Biochemist: This site asks a binder to satisfy a strand's backbone hydrogen bonds while covering greasy side chains that lie among charged ones. The target is an Ig-like domain-containing protein from Eubacteriales, and we start from a 90-residue minibinder.

Target: MKILMKSVDMICLNSFDGAITPIKFRWCEDGQEPKIIRIDRILDQKTEKLAGNLMLVFTVQSIINNVERIFEMKYEVKSYKWYLYKL

Starting binder: GILFFRLVTVDGKTVLIGSEDEKEKKLAEAKAEEMLEMLGDDYDEDEYILALNAKKDEDGDLVFQTALFNVEDVENGNFKFFNKPIKIVN

Co-folded model of the target and the binder:
């Protein structure tokens, strides 16, 4: 398990009831070209409060480098920032 | 500068609403174009709208919210941008 906590660009699908579904994100490893990664499944969603910050936490499944991966992404509500948290 | 909600269609046409600051407009346009390119061809422009909203962070830099909405939800006024109702301003 690798903890990254790196900021990423994310596209979400928003429903009218306020539910948020992460769809695709762009991730750039140091020294590499950016990758666009589709989120194939959302396995779990929860809310955390870390040091007074409200975070949405998603456990998701994608294909990365031809390998199926399960990992965590976080959304910091007050800053609009998405993070790749655990790989 | 005044930050407004911007509505950007999935087909790559940008409906830009309301900032009088030309630098902020250019940044929002560039971001919208990046996000449309990232979205790709997977989503039908007749069914979805890509929306972009902005605010400044603690350092004064623009931070963007980008979300995909169903067209029918937007047309009916039945949508929220990350827990907030969205008003379309033309």
């Amino acid at each position: 398990m690798k903890i990254l906590m790196k900021s990423v660009d994310m596209i979400c699908l928003n429903s009218f009831d306020g539910a948020i579904t992460p769809i695709k994100f762009r991730w750039c490893e140091d020294g590499q070209e950016p990758k666009i990664i589709r989120i194939d499944r959302i396995l779990d969603q929860k809310t955390e409060k870390l040091a007074g910050n409200l975070m949405l936490v998603f456990t998701v499944q994608s294909i990365i480098n031809n390998v199926e991966r399960i990992f965590e992404m976080k959304y910091e509500v007050k800053s609009y920032k998405w993070y790749l948290y655990k790989l | 500068g005044i930050l407004f909600f911007r509505l950007v269609t999935v087909d790559g046409k940008t409906v830009l609403i309301g900032s009088e600051d030309e630098k902020e407009k250019k940044l929002a346009e560039a971001k919208a174009e990046e996000m449309l390119e990232m979205l790709g061809d997977d989503y039908d422009e007749d069914e979805y709208i890509l929306a972009l909203n902005a605010k400044k962070d603690e350092d004064g830099d623009l931070v963007f919210q980008t979300a995909l909405f169903n067209v029918e939800d937007v047309e009916n006024g039945n949508f929220k941008f990350f827990n907030k109702p969205i008003k379309i301003v033309n």

Structural biologist: Every structure and binding outcome here is computed, and none is measured. Initially, the binder's third strand pairs with the target at Cys12 and Asn14, while its first helix lies across target Ile11 and Lys24 to Arg26. Each trial changes the best design so far, which we call the template.

Biochemist: Is Gln65Ile with Lys80Leu better, worse or the same for binding?

Structural biologist: Predicted to be worse. Binder Gln65, in the third strand, hydrogen-bonds to target Tyr75 and Tyr80, and the binder's loop residue Lys80 touches target Gly18. The variant has no reliable placement. Isoleucine cannot make those side-chain bonds, but either swap could be responsible.

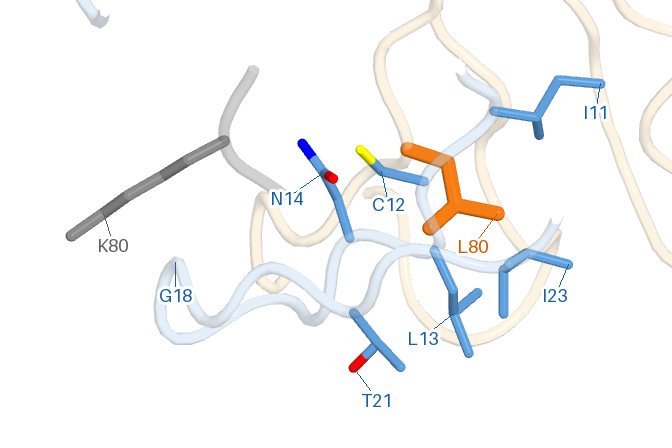
Lys80Leu laid onto the earlier pose near target Asn14 and Gly18, with the old side chain gray, the new one orange and target residues blue. Only one of the repeated predictions is pictured each time, with dashes for its possible hydrogen bonds; some don't hold up in repeat predictions, and the text doesn't count them.

Biochemist: How would Leu68His change engagement with the target?

Structural biologist: It greatly weakens predicted engagement. Binder Leu68 anchors the strand pairing, bonding backbone to backbone with target Cys12 and Asn14 while resting against Leu13. With histidine, the docking becomes uncertain. A polar ring probably suits this greasy spot poorly.

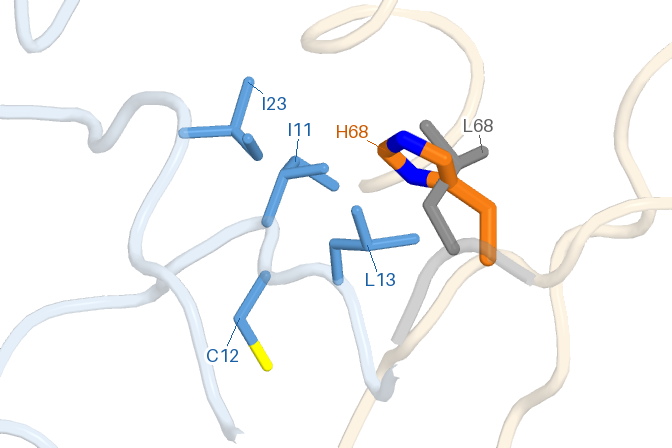
Leu68His beside target Ile11, Cys12, Leu13 and Ile23.

Biochemist: Is Lys55Glu, in the second strand, an improvement or a regression?

Structural biologist: Neither; it is predicted to perform on par. Binder Lys55 bonds to the backbone of target Lys78 and touches Ser79 and Tyr80. Glutamate makes no lasting contact, though binder Phe82 now reaches target Tyr80. The lysine seems dispensable here, but the template stays.

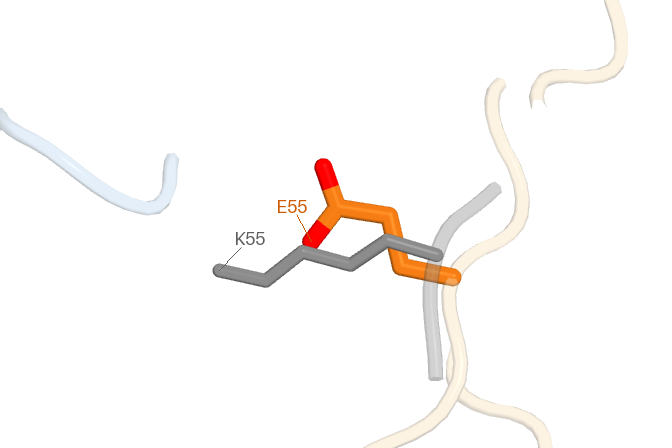
Lys55Glu, with the old binder laid onto the new pose and no target residue close enough to draw.

Biochemist: How would you categorise Glu34Gln with Asp42Ile?

Structural biologist: As affinity-reducing in the model. Binder Glu34, on the first helix, forms a salt bridge with target Arg26, and Asp42, in the following loop, forms one with target Lys24. Both charges go, and no dependable pose remains. Losing the bridges plausibly outweighs relieving repulsion between Glu34 and target Asp9, though the swaps cannot be separated.

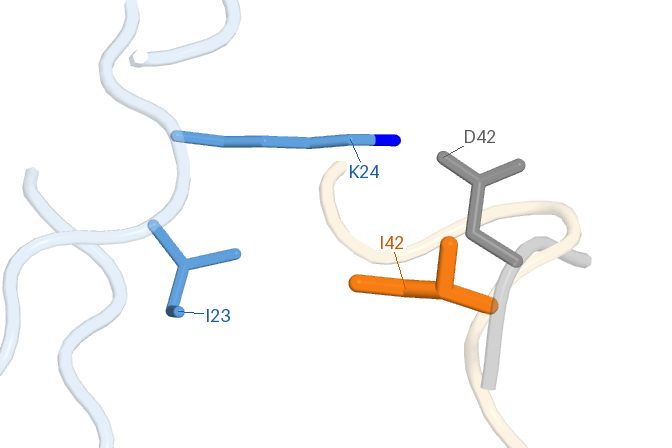
Asp42Ile beside target Ile23 and Lys24.

Biochemist: Is Met38Tyr an upgrade?

Structural biologist: No, it is a large predicted downgrade. Binder Met38 extends from the first helix among target Met10, Ile11, Lys24, Phe25, Arg26 and Ile36. The tyrosine variant cannot be placed with confidence. I infer that flexible methionine follows a contour that a rigid, bulky ring cannot.

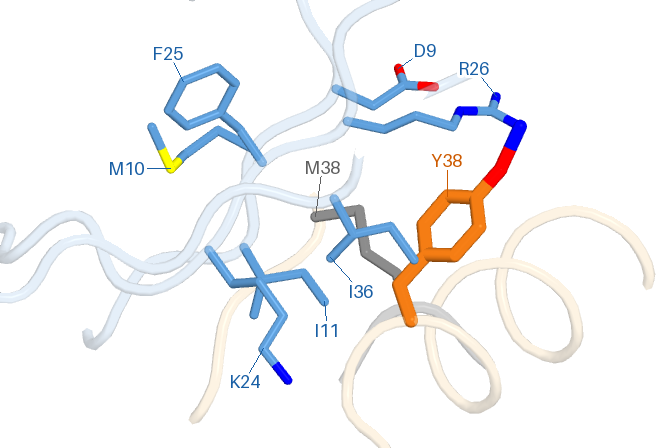
Met38Tyr among target Ile11, Phe25, Arg26 and Ile36.

Biochemist: In your view, is Gln65His with Asn83Gly a gain or a loss?

Structural biologist: Seemingly a large gain in predicted binding, and this becomes the template. Binder His65 keeps the hydrogen bond to target Tyr75, trades the one to Tyr80 for one to Asn14, and nestles against Ile20 and both tyrosines. Its ring offers polar atoms and a flat face together. Binder Thr66 also gains a backbone bond to target Cys12. Loop position 83 has no steady contact before or after, but glycine could alter the loop's shape, so the credit belongs to the pair.

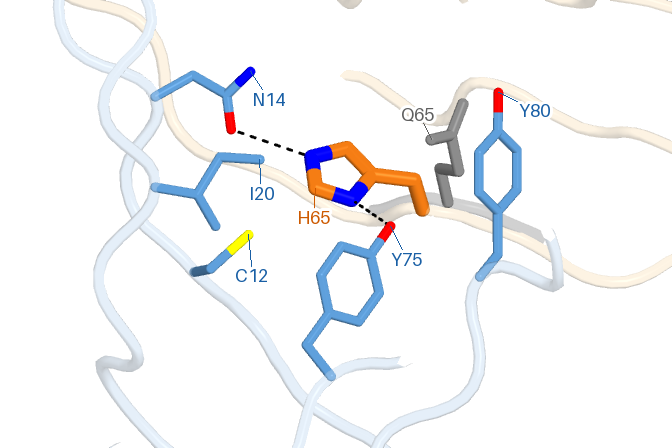
Gln65His among target Asn14, Ile20, Tyr75 and Tyr80.

Biochemist: Does Thr66Ala, next along the strand, come out better, worse or the same?

Structural biologist: Far worse, by prediction. The backbone bond to target Cys12 survives, but binder His65 loses target Asn14 and Ile20, and binder Asn53 loses its bond to target Tyr80. Threonine's branched side chain favors strand geometry, so it may hold its neighbors in position.

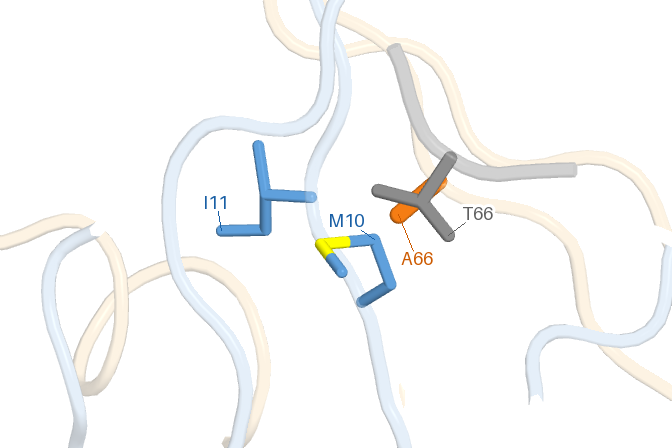
Thr66Ala near target Met10 and Ile11.

Biochemist: What do His65Gln and Phe79Ile together do to engagement?

Structural biologist: They leave modelled engagement about unchanged. Binder Gln65 retains target Tyr75 and Tyr80 but gives up Asn14 and Ile20, and loop position 79 lets go of target Phe16. New contacts, including binder Phe82 with target Cys12, may compensate. Evidently histidine is not essential in every setting, although it stays in the template.

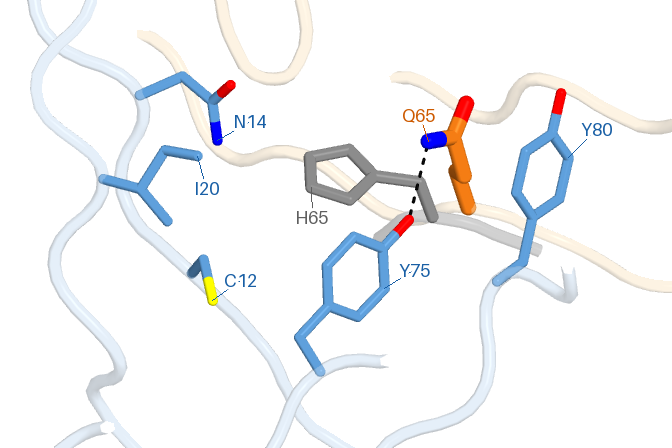
His65Gln among target Asn14, Ile20, Tyr75 and Tyr80.

Biochemist: Is Ser19Ala, in a binder loop, an improvement or a regression?

Structural biologist: A large predicted regression. Neither serine nor alanine keeps contact with the target, so direct contacts do not explain it. Elsewhere, binder Asn53 and Lys55 lose their bonds to target Tyr80 and Lys78, respectively. The hydroxyl might support the binder's own fold, but that is conjecture.

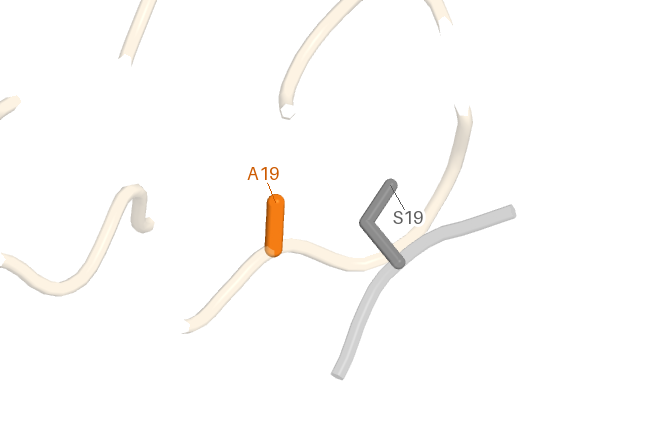
Ser19Ala, with the old binder laid onto the new pose and no target residue within drawing range.

Biochemist: Which category does Tyr48Pro fall into?

Structural biologist: Affinity-reducing, as computed. Binder Tyr48, in the second strand, leans on target Leu13, and proline gives up that contact. Proline also lacks a backbone NH and fits strands badly, so both lost coverage and distortion could contribute.

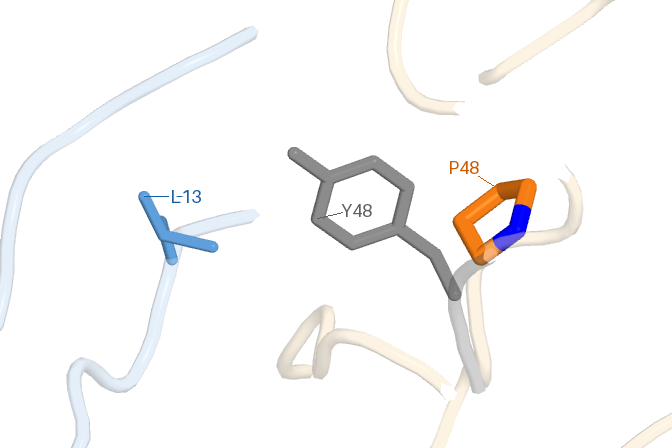
Tyr48Pro beside target Leu13.

Biochemist: Does Leu39Glu count as an upgrade?

Structural biologist: No, the model makes it a steep downgrade. Binder Leu39, on the first helix, covers target Ile11, and its backbone bonds to target Lys24. With glutamate there is no trustworthy pose. Despite the nearby lysine, burying a carboxylate against isoleucine is probably too costly.

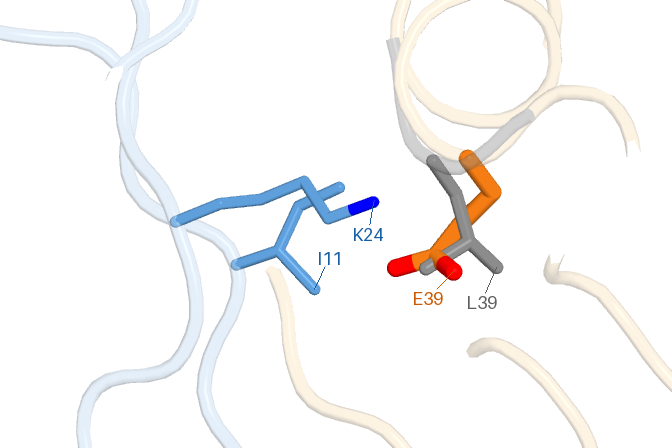
Leu39Glu beside target Ile11 and Lys24.

Biochemist: Would you call Phe69Leu a gain or a loss?

Structural biologist: Seemingly a gain in predicted binding, and it joins the template. Both side chains touch target Asn14 from the third strand. Binder Leu68 actually loses contact with target Leu13, and binder Phe82 with target Ile20, so the contacts offer no clear explanation. The smaller side chain may simply fit more comfortably.

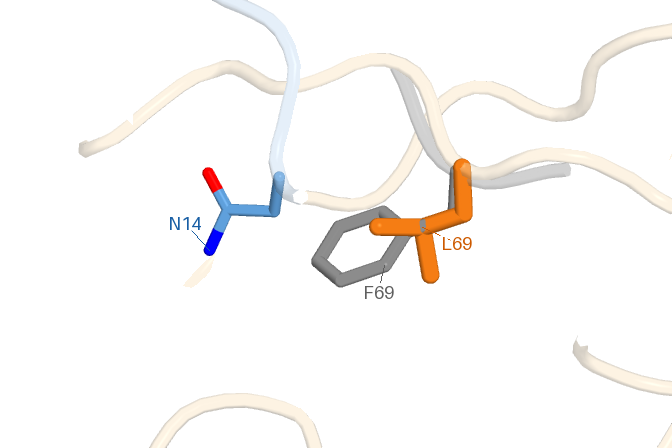
Phe69Leu beside target Asn14.

Biochemist: Is Thr66Ala with Phe79Ile better, worse or the same?

Structural biologist: Predicted to be worse. Binder position 66 again keeps its backbone bond to target Cys12, but isoleucine at 79 abandons the phenylalanine's contacts with target Asn14, Ser15 and Phe16. Binder Leu68 also leaves target Ile11. Since Thr66Ala hurt alone on the previous template, we cannot pin this on the lost ring.

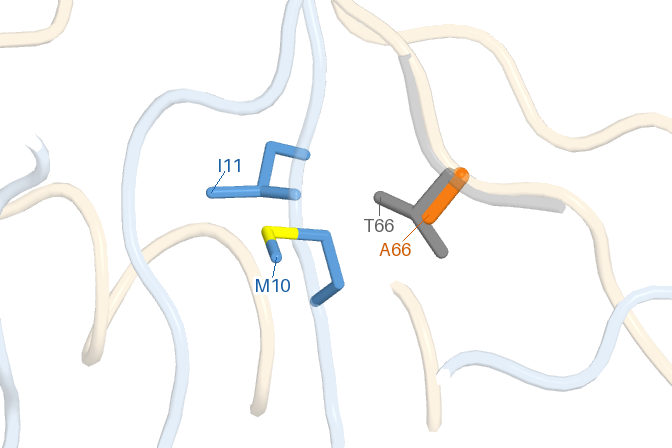
Thr66Ala near target Met10 and Ile11.

Biochemist: How would Met38Ile with Lys55Asp change engagement?

Structural biologist: It sharply weakens predicted engagement, and the pose shifts. Binder Ile38 still reaches target Ile11, Arg26 and Ile36 but misses Phe25. Binder Asp55 loses the bond to target Lys78 and only grazes Tyr80. An acid at 55 was tolerated earlier, which makes me suspect the shorter, branched isoleucine, but both the acid and the template differ here.

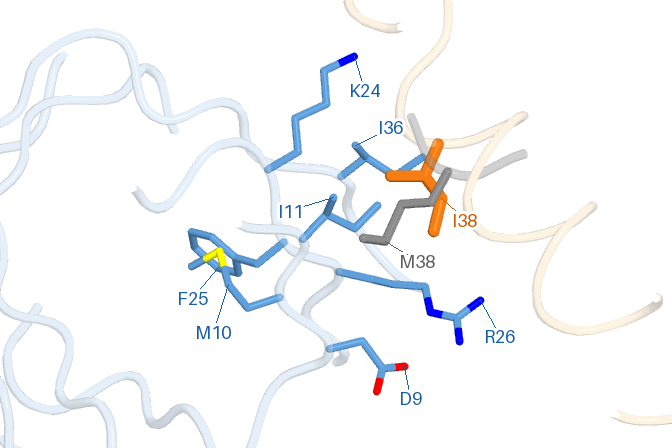
Met38Ile among target Ile11, Phe25, Arg26 and Ile36.

Biochemist: Is His65Gln with Thr66Ala an improvement or a regression?

Structural biologist: A large regression in the prediction. Binder Gln65 holds the two target tyrosines but loses Cys12, Asn14 and Ile20. Binder Ala66 keeps its backbone bond and touches target Ile11, while binder Met38 loses its backbone bond to target Lys24. The result fits the earlier trouble with alanine, though glutamine may add to it.

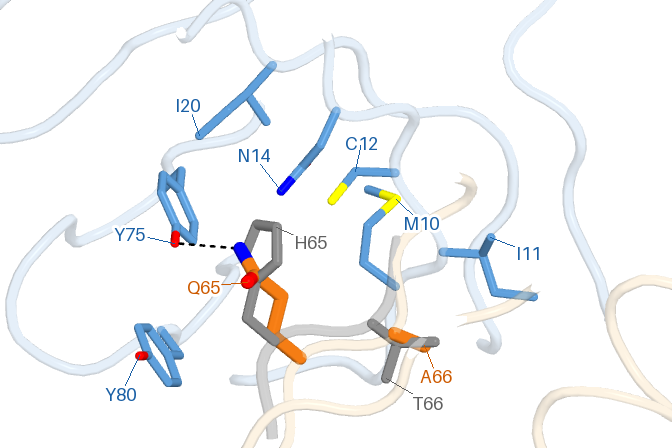
His65Gln and Thr66Ala near target Ile11, Cys12, Asn14, Tyr75 and Tyr80.

Biochemist: How would you categorise Asn70Lys?

Structural biologist: Affinity-neutral, as modelled. This position in the binder's third strand has no persistent target contact with either side chain, so the added charge apparently finds nothing to attract or repel. The template keeps asparagine.

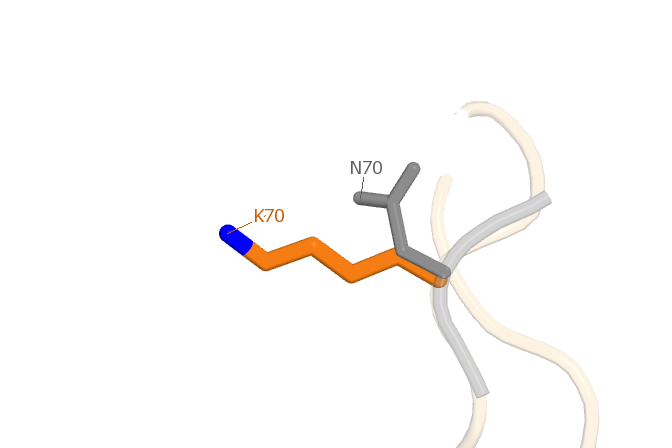
Asn70Lys, with no target residue near enough to draw.

Biochemist: Is Phe64Tyr with Asn70Lys an upgrade?

Structural biologist: No, it is a predicted sideways move, and neither swap is kept. Binder position 64, also in the third strand, just brushes target Tyr80 with either ring, and Lys70 still makes no steady contact. As Asn70Lys is neutral alone, the extra hydroxyl seems to matter little.

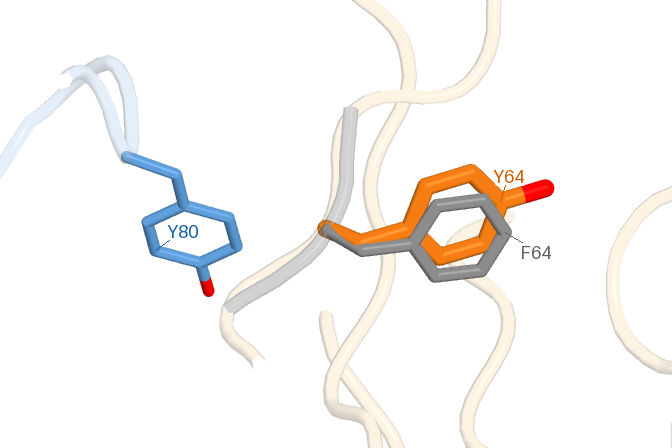
Phe64Tyr near target Tyr80.

Biochemist: Is Phe64Tyr with His65Gln a gain or a loss?

Structural biologist: Seemingly a loss in predicted binding. Binder Tyr64 still only skims target Tyr80, while Gln65 again surrenders target Cys12, Asn14 and Ile20. New contacts from binder Phe82 do not make up the difference. Because Phe64Tyr looks harmless in the preceding trial, losing histidine is the likelier cause.

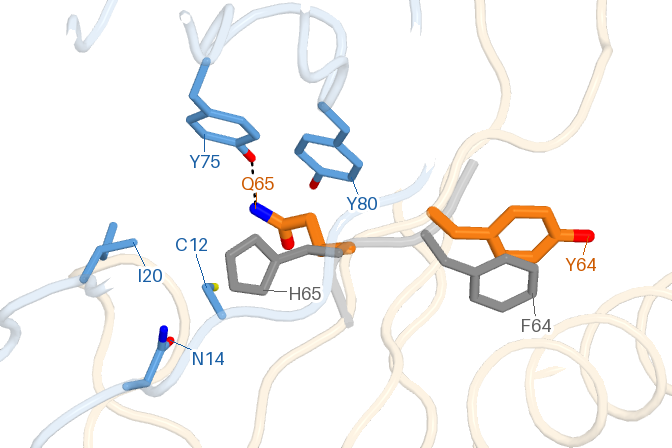
His65Gln and Phe64Tyr near target Asn14, Ile20, Tyr75 and Tyr80.

Biochemist: Which design is best overall?

Structural biologist: The one carrying Gln65His, Phe69Leu and Asn83Gly. It is predicted to bind far better than the starting design, and its modelled interface is confident.

Final binder: GILFFRLVTVDGKTVLIGSEDEKEKKLAEAKAEEMLEMLGDDYDEDEYILALNAKKDEDGDLVFHTALLNVEDVENGNFKFFGKPIKIVN

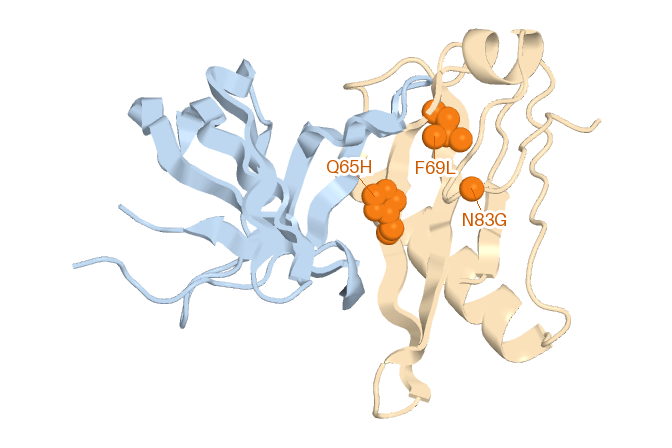
The whole final complex, with the target pale blue, the binder pale orange and side chains that differ from the start as orange spheres.

Biochemist: So what does this target want from a binder?

Structural biologist: The predictions favor a strand that pairs with target Cys12 and Asn14 through binder positions 66 and 68, with threonine at 66 and a greasy leucine at 68. Beside it, they favor histidine at 65, reaching target Asn14, Ile20, Tyr75 and Tyr80, although glutamine holds level in one combination. Leucine does better than phenylalanine at 69.

On the binder's helix, they favor flexible Met38 and hydrophobic Leu39 over target Ile11. The acids at 34 and 42, facing target Arg26 and Lys24, look worth keeping, on evidence from a joint swap. So do Tyr48 against target Leu13 and Ser19 away from the interface.

Binder positions 64 and 70 tolerate the swaps tried, as does 55 with glutamate in the starting design. The predictions disfavor histidine at 68, an acid at 39, tyrosine at 38, proline at 48, and alanine at 19 or 66.